The starting design is a nanobody that the predictions cannot seat in any definite position on its target, a YncE family protein from Myxococcus. Every structure and binding outcome here is computed, with nothing measured at the bench.

Target sequence: MDPRFSARGPGMSAVGPAGIALAPDGSTLVINTFGPGRLFVIRPGTRGQGPSVREVSLPRRLENPDGMRFAPDGRLLLVEGATRSGDGRLVRIDVLGKSRGAKVLEVLASGMESPVNLTVSDEGTVWVTEARLRDRILRGPEAALPQVFWVASLPLPR

Starting nanobody: EVQLLESGGGLVQPGGSLRLSCAASGRSISDYDMAWFRQAPGKERELVSEITTEGDISYADSVKGRFTISRDNSKNTLYLQMNSLKPEDTAVYYCNAIQYYGRDGDPYWGQGTLVTVSS

The predicted pose of the binder on its target:
Amino acid sequence: MDPRFSARGPGMSAVGPAGIALAPDGSTLVINTFGPGRLFVIRPGTRGQGPSVREVSLPRRLENPDGMRFAPDGRLLLVEGATRSGDGRLVRIDVLGKSRGAKVLEVLASGMESPVNLTVSDEGTVWVTEARLRDRILRGPEAALPQVFWVASLPLPR
Amino acid sequence: EVQLLESGGGLVQPGGSLRLSCAASGRSISDYDMAWFRQAPGKERELVSEITTEGDISYADSVKGRFTISRDNSKNTLYLQMNSLKPEDTAVYYCNAIQYYGRDGDPYWGQGTLVTVSS
Repeated sequence: MDPRFSARGPGMSAVGPAGIALAPDGSTLVINTFGPGRLFVIRPGTRGQGPSVREVSLPRRLENPDGMRFAPDGRLLLVEGATRSGDGRLVRIDVLGKSRGAKVLEVLASGMESPVNLTVSDEGTVWVTEARLRDRILRGPEAALPQVFWVASLPLPR
Repeated sequence: EVQLLESGGGLVQPGGSLRLSCAASGRSISDYDMAWFRQAPGKERELVSEITTEGDISYADSVKGRFTISRDNSKNTLYLQMNSLKPEDTAVYYCNAIQYYGRDGDPYWGQGTLVTVSS
């Protein structure tokens, strides 16, 4: 395990990544950690070279990133569960682009209720599942699990 | 286990200021994402401000520019400086610490301190 994937803190066990996406090249992976919200690009090695792992520089910490999928244009889509703030978001990032410095986080939708996963059609419609996990974070492990969750959709802007 | 004790709440006139403190014991606050939440009567508890283990700070839009979160690791204490208080800031304010592992976390809460902004 690359130690950069660890979410460190008192009494914590080893890293548990939350989301993963395979890039269009079929071999580059992006993973995230749920808290603290970080994002990593993993490129497998070629013959004679080991895999590389690079943390993506972001203008802010992601708030509980979860499901991820590459859009047809090659940019990454991800959801932020935002379980403490309650402002769940769908974000687009050109994680594989060649720009230096922090990547731009483009917020495509906000105010979502604990979004956890997504998919996107070839035509650019995004579908998002909302799992309503916020109450457990706010009230602890004894909070009631939700009985209802939603699926939302939106067109990807250009 | 971390234990959290809030203080500094009270009655204040609109436009006034208060400084809330959250004294922690058992564990260092530097190991946690620390936050202030508030709950007004009849409303859900809402995030007011957070300071992460890495030092990133955020504020709810309703308090941005008026409230300042800070921590003093040597005193193991989290603070919320509240300026330009409004009647809608009336609530019980809670200190929160959380540490994530995977898609789960262990939240710790204080008992709360009441802030009343009365004209």

Numbering runs sequentially along each chain, without an antibody scheme. Substitutions are always in the nanobody, and each mutant is built on and compared with the best design so far.

Are Y32L in CDR1 and Y100V in CDR3, where neither tyrosine has a known partner, likely to harm binding? Yes, the pair is predicted to be harmful. Both aromatic rings give way to smaller aliphatic groups, but with no reliable pose the cause is unclear.

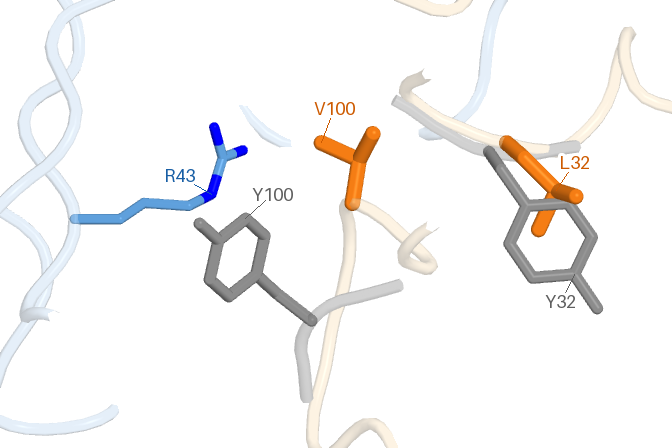
Y32L and Y100V near target R43, with old side chains gray, new ones orange and target residues blue. These views use one predicted model apiece and draw its polar contacts as dashes; the text follows the consensus of the predictions, so the two can differ.

Is a mutant with D33G in CDR1 and Y101W and R103P in CDR3, all without established contacts, a gain or a loss? Seemingly a loss in predicted binding. Glycine and proline can reshape loops, but the complex remains too uncertain to explain the result.

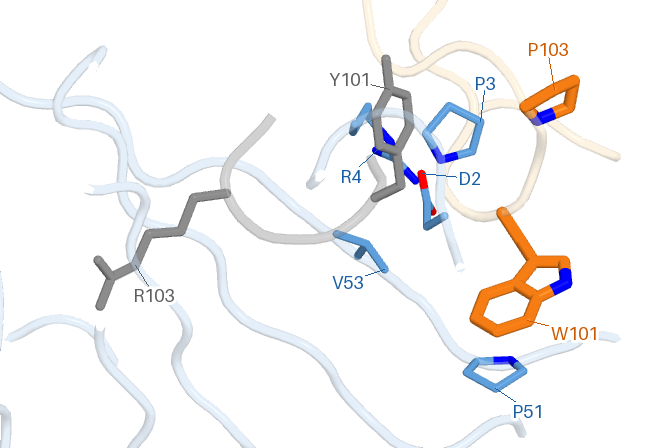
Y101W and R103P near target D2, P3, R4, P51 and V53.

Would E50D, shortening a CDR2 acid with no defined partner, change binding? Yes, it is predicted to weaken it. There are still no dependable contacts to say why.

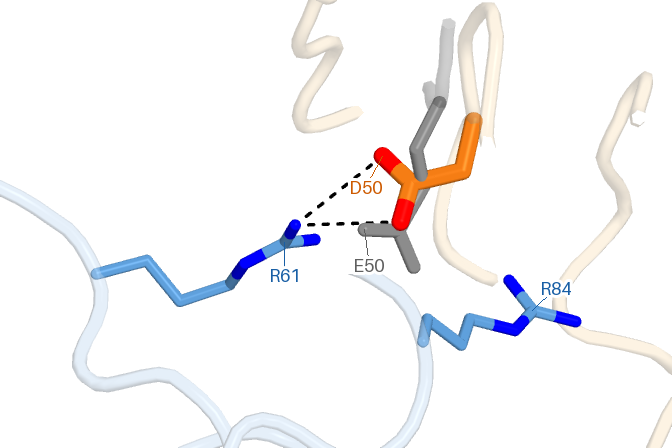
E50D near target R61 and R84.

Might T52Y in CDR2 with N96D in CDR3, again at sites without known contacts, be expected to bind more poorly? No, this mutant should bind better, and both substitutions are kept. A pose emerges, with Y52 against target R61 and D96 in a salt bridge with target R84. Rings and acids both suit arginine, so either may be responsible.

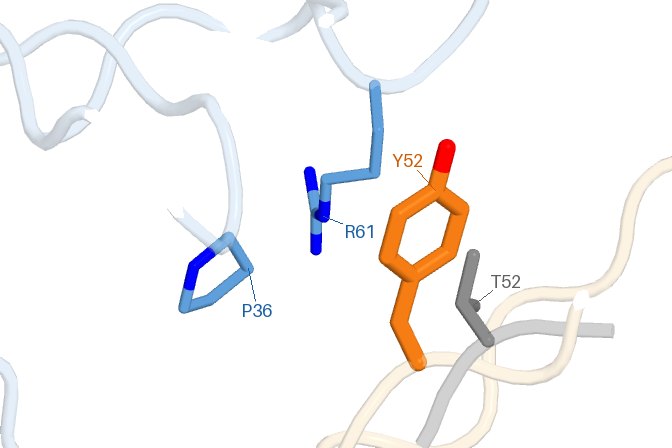
T52Y near target P36 and R61.

The backbone of D33 hydrogen-bonds to target R84, E54 in CDR2 pairs with target R61, and R103 lies on target F34 while pairing with target D66. Does a mutant with D33N, E54D and R103K outperform the best design so far? It does in the prediction, and all three carry forward. The salt bridges and backbone bond survive, N33 adds a hydrogen bond to the backbone of target G35, and D54 and Y52 shift their packing from target R61 to P36. The added bond may help, though no substitution is tested alone.

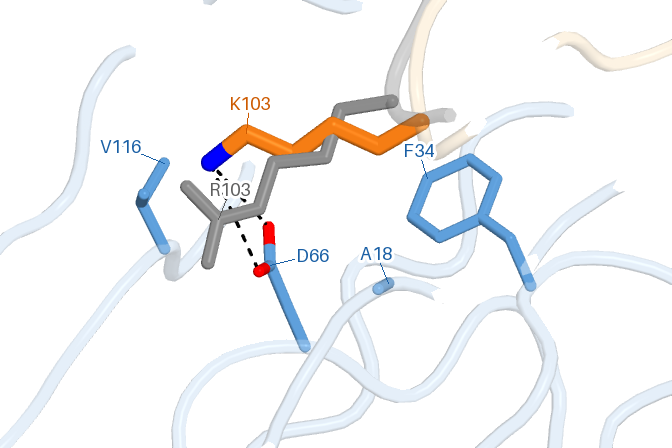
R103K near target A18, F34, D66 and V116.

Y52 rests on target G35 and P36, D96 pairs with target R84, and Y100 covers target F34 and G35 while hydrogen-bonding to N64 and T83. How does a mutant with Y52F, D96R and Y100T compare? Its predicted affinity falls far short, and the pose becomes uncertain. Placing a positive charge against R84 is a plausible cause, as is losing the ring at 100.

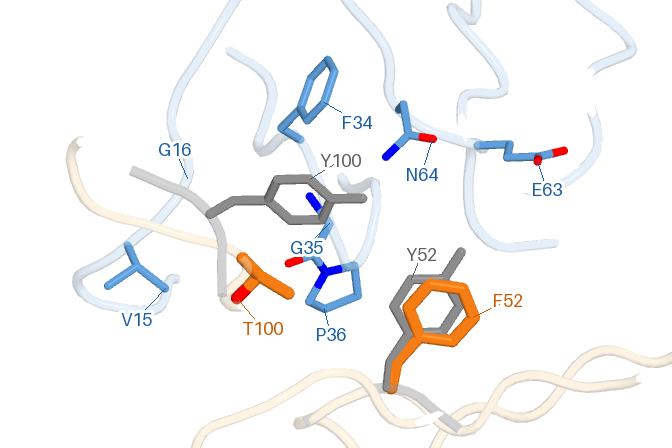
Y52F and Y100T near target F34, G35, P36 and N64.

In CDR1, M34 grazes target R84 and A35 packs against it, while Y52 lies on target G35 and P36. Are M34W, A35Q and Y52D likely to be harmful? Yes, severely so in the prediction, which no longer places the nanobody reliably. The larger residues may crowd R84 or disturb the fold, and aspartate cannot supply a ring's broad surface.

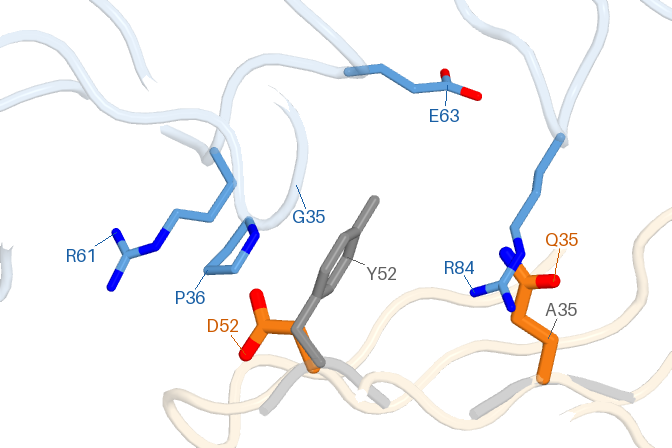
A35Q and Y52D near target G35, P36, R61 and R84.

Y52 contacts target G35 and P36, and K103 contacts target F34 and D66. Is Y52R with K103R a gain or a loss? Seemingly a large loss, with no settled pose predicted. Arginine at 103 paired with D66 earlier, so suspicion falls more on R52, which would bring positive charge near target R61.

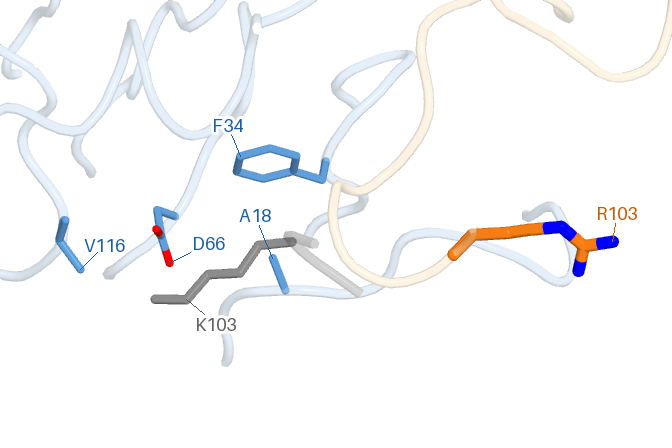
K103R near target A18, F34, D66 and V116.

Would K103V alone, replacing the lysine that lies on target F34 and pairs with D66, change binding? Yes, it should be much weaker, and the pose is lost. Valine has neither the reach nor the charge that lysine and arginine share, which suggests that this site needs a long, positive side chain.

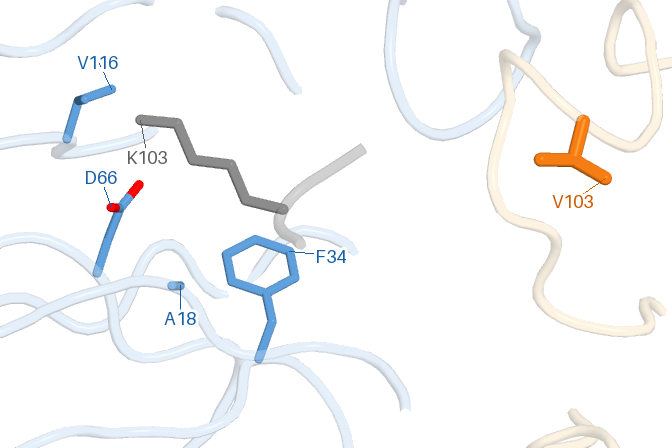
K103V near target A18, F34, D66 and V116.

In CDR3, I98 brushes target R84, Y100 engages target F34, G35, N64 and T83, and G102 skims target G16, P17 and F34. Might I98Y, Y100Q and G102S be expected to bind more poorly? Yes, far more poorly, with no trustworthy pose. Losing the ring at 100 or adding bulk on either side of it could each be to blame.

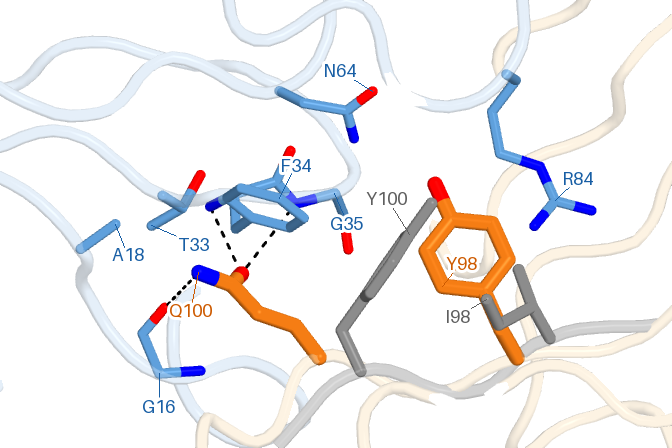
I98Y and Y100Q near target F34, G35, N64 and R84.

D56 in CDR2 packs and forms a salt bridge with target R61. Does D56Y outperform the best design so far? It does, by a wide predicted margin, and is kept. Y56 lies against target R60 and R61, and Y52 regains contact with R61. With D54 already supplying a countercharge, a ring spread along these arginines is apparently worth more than another acid.

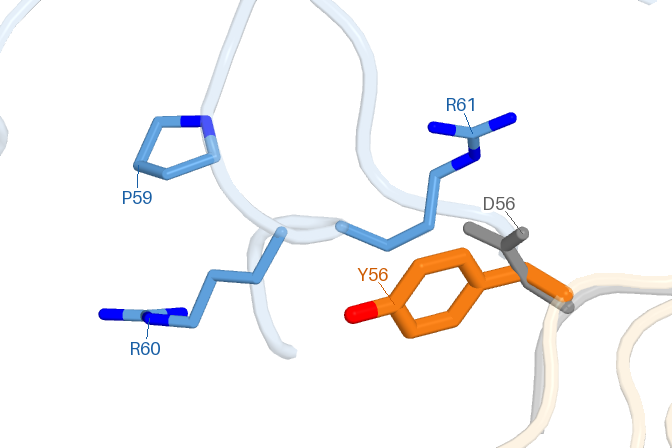
D56Y near target P59, R60 and R61.

Y52 now touches target P36 and R61. How does the reversion Y52T compare? Its predicted affinity falls short. Threonine reaches P36 but not R61, and A35 loses its packing on target R84, although Y100 gains a hydrogen bond to target N64. The tyrosine probably helps by spanning P36 and R61.

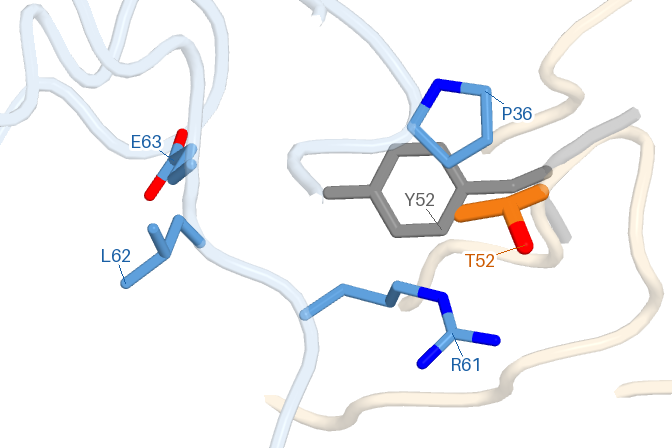
Y52T near target P36, R61, L62 and E63.

Y101 only grazes target V15. Is Y101I likely to be harmful? No, it is predicted to be neutral, and Y101 stays. Isoleucine makes the same glancing contact, so the ring seems to contribute little here.

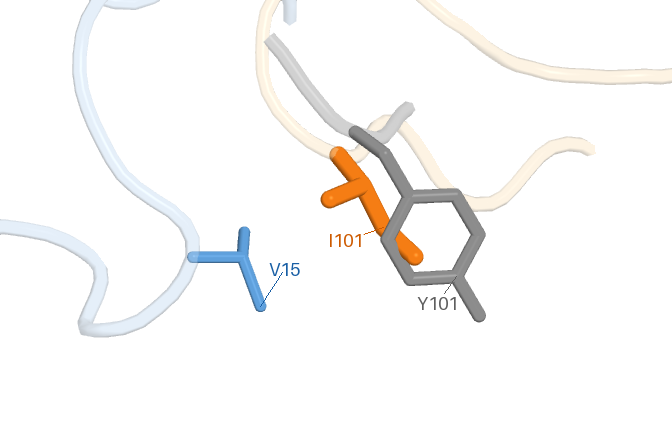
Y101I near target V15.

M34 sits at the fringe of target R84, and Y56 lies along target R60 and R61. Is M34D with Y56A a gain or a loss? Seemingly a heavy loss, and the predicted pose dissolves. Alanine gives up the ring's packing, while aspartate puts a charge at a position that usually faces a nanobody's core. Both may contribute.

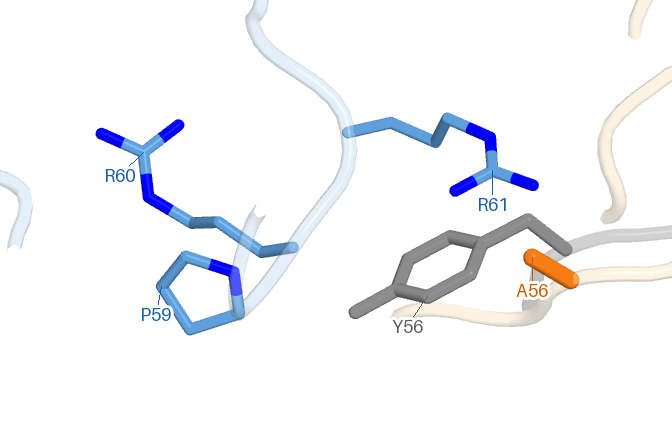
Y56A near target P59, R60 and R61.

A35 packs against target R84, and Y101 brushes target V15. Would A35M with Y101L change binding? Yes, it is predicted to be weaker. M35 still touches R84 and L101 grazes target G16, but R84 loses its bonds to nanobody N33 and E50, and G102 loses its backbone bond to target V15. Since isoleucine was tolerated at 101, crowding by methionine is the likelier cause, though it is not isolated.

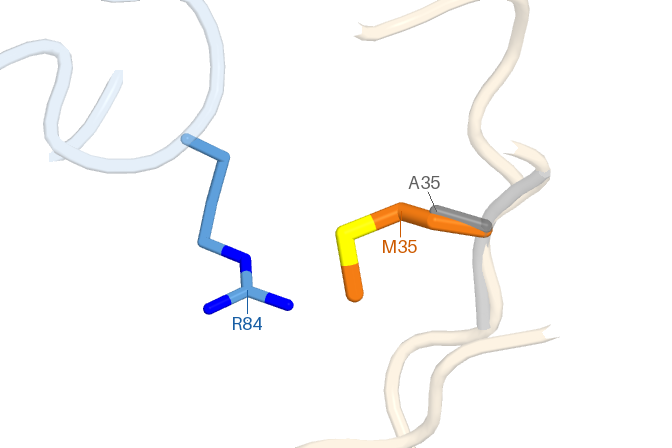
A35M near target R84.

Y100 covers target F34 and G35 and hydrogen-bonds to T83. Might Y100H be expected to bind more poorly? Yes, poorer binding is expected. H100 bonds instead to the backbone of target A14 and G16, and G102 loses its bond to target V15. The new contacts apparently do not make up for the larger ring and its hydroxyl.

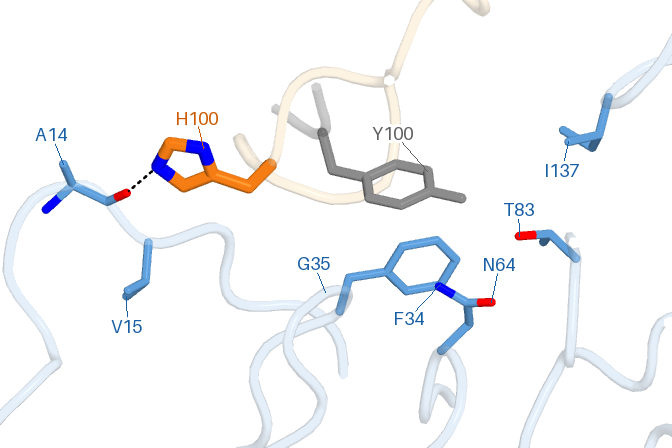
Y100H near target A14, V15, F34, G35 and T83.

E50 pairs with target R84 while lying near the like-charged target E63, Y56 rests on target R60 and R61, and Y100 contacts target F34, G35 and T83. Does a mutant with E50G, Y56I and Y100D outperform the best design so far? No, it is predicted to do far worse, with no dependable pose. A salt bridge and both rings go at once, so their shares of the loss cannot be separated.

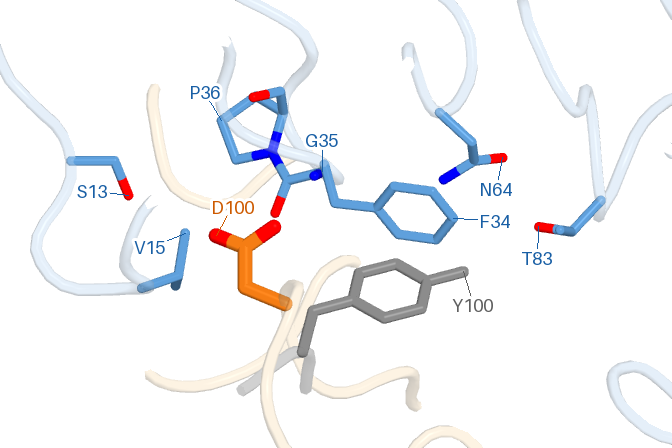
Y100D near target F34, G35, P36, N64 and T83.

The best design overall carries D33N, T52Y, E54D, D56Y, N96D and R103K. It is predicted to bind far better than the start, through a confidently modelled interface.

Final nanobody: EVQLLESGGGLVQPGGSLRLSCAASGRSISDYNMAWFRQAPGKERELVSEIYTDGYISYADSVKGRFTISRDNSKNTLYLQMNSLKPEDTAVYYCDAIQYYGKDGDPYWGQGTLVTVSS

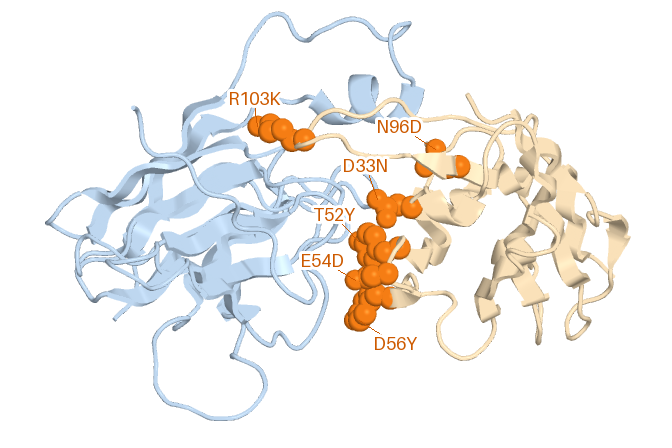
The final complex, with the target pale blue, the nanobody pale orange and the side chains that differ from the start as orange spheres.

The predictions favor a binder that meets this target's arginines with both acids and aromatic rings. Target R84 pairs with nanobody E50 and D96 and bonds to the backbone of N33, with a small A35 alongside. Target R61 suits tyrosines at 52 and 56, which also reach P36 and R60 respectively, while D54 pairs with target R38 and R61. Around target F34, the preference is for tyrosine at 100, bonding to T83, and a long, positive side chain at 103 to meet D66. Nanobody F37, L47, P107 and W109 complete the interface against target R84, S85 and L138, though they are untested, and position 101 appears tolerant.

The clearest things to avoid are smaller side chains at 52 and 100 and a short, uncharged one at 103. Bulk at 35, positive charge at 52 or 96, and loss of the ring at 56 from the final design also look unfavorable, although that evidence comes from combined substitutions.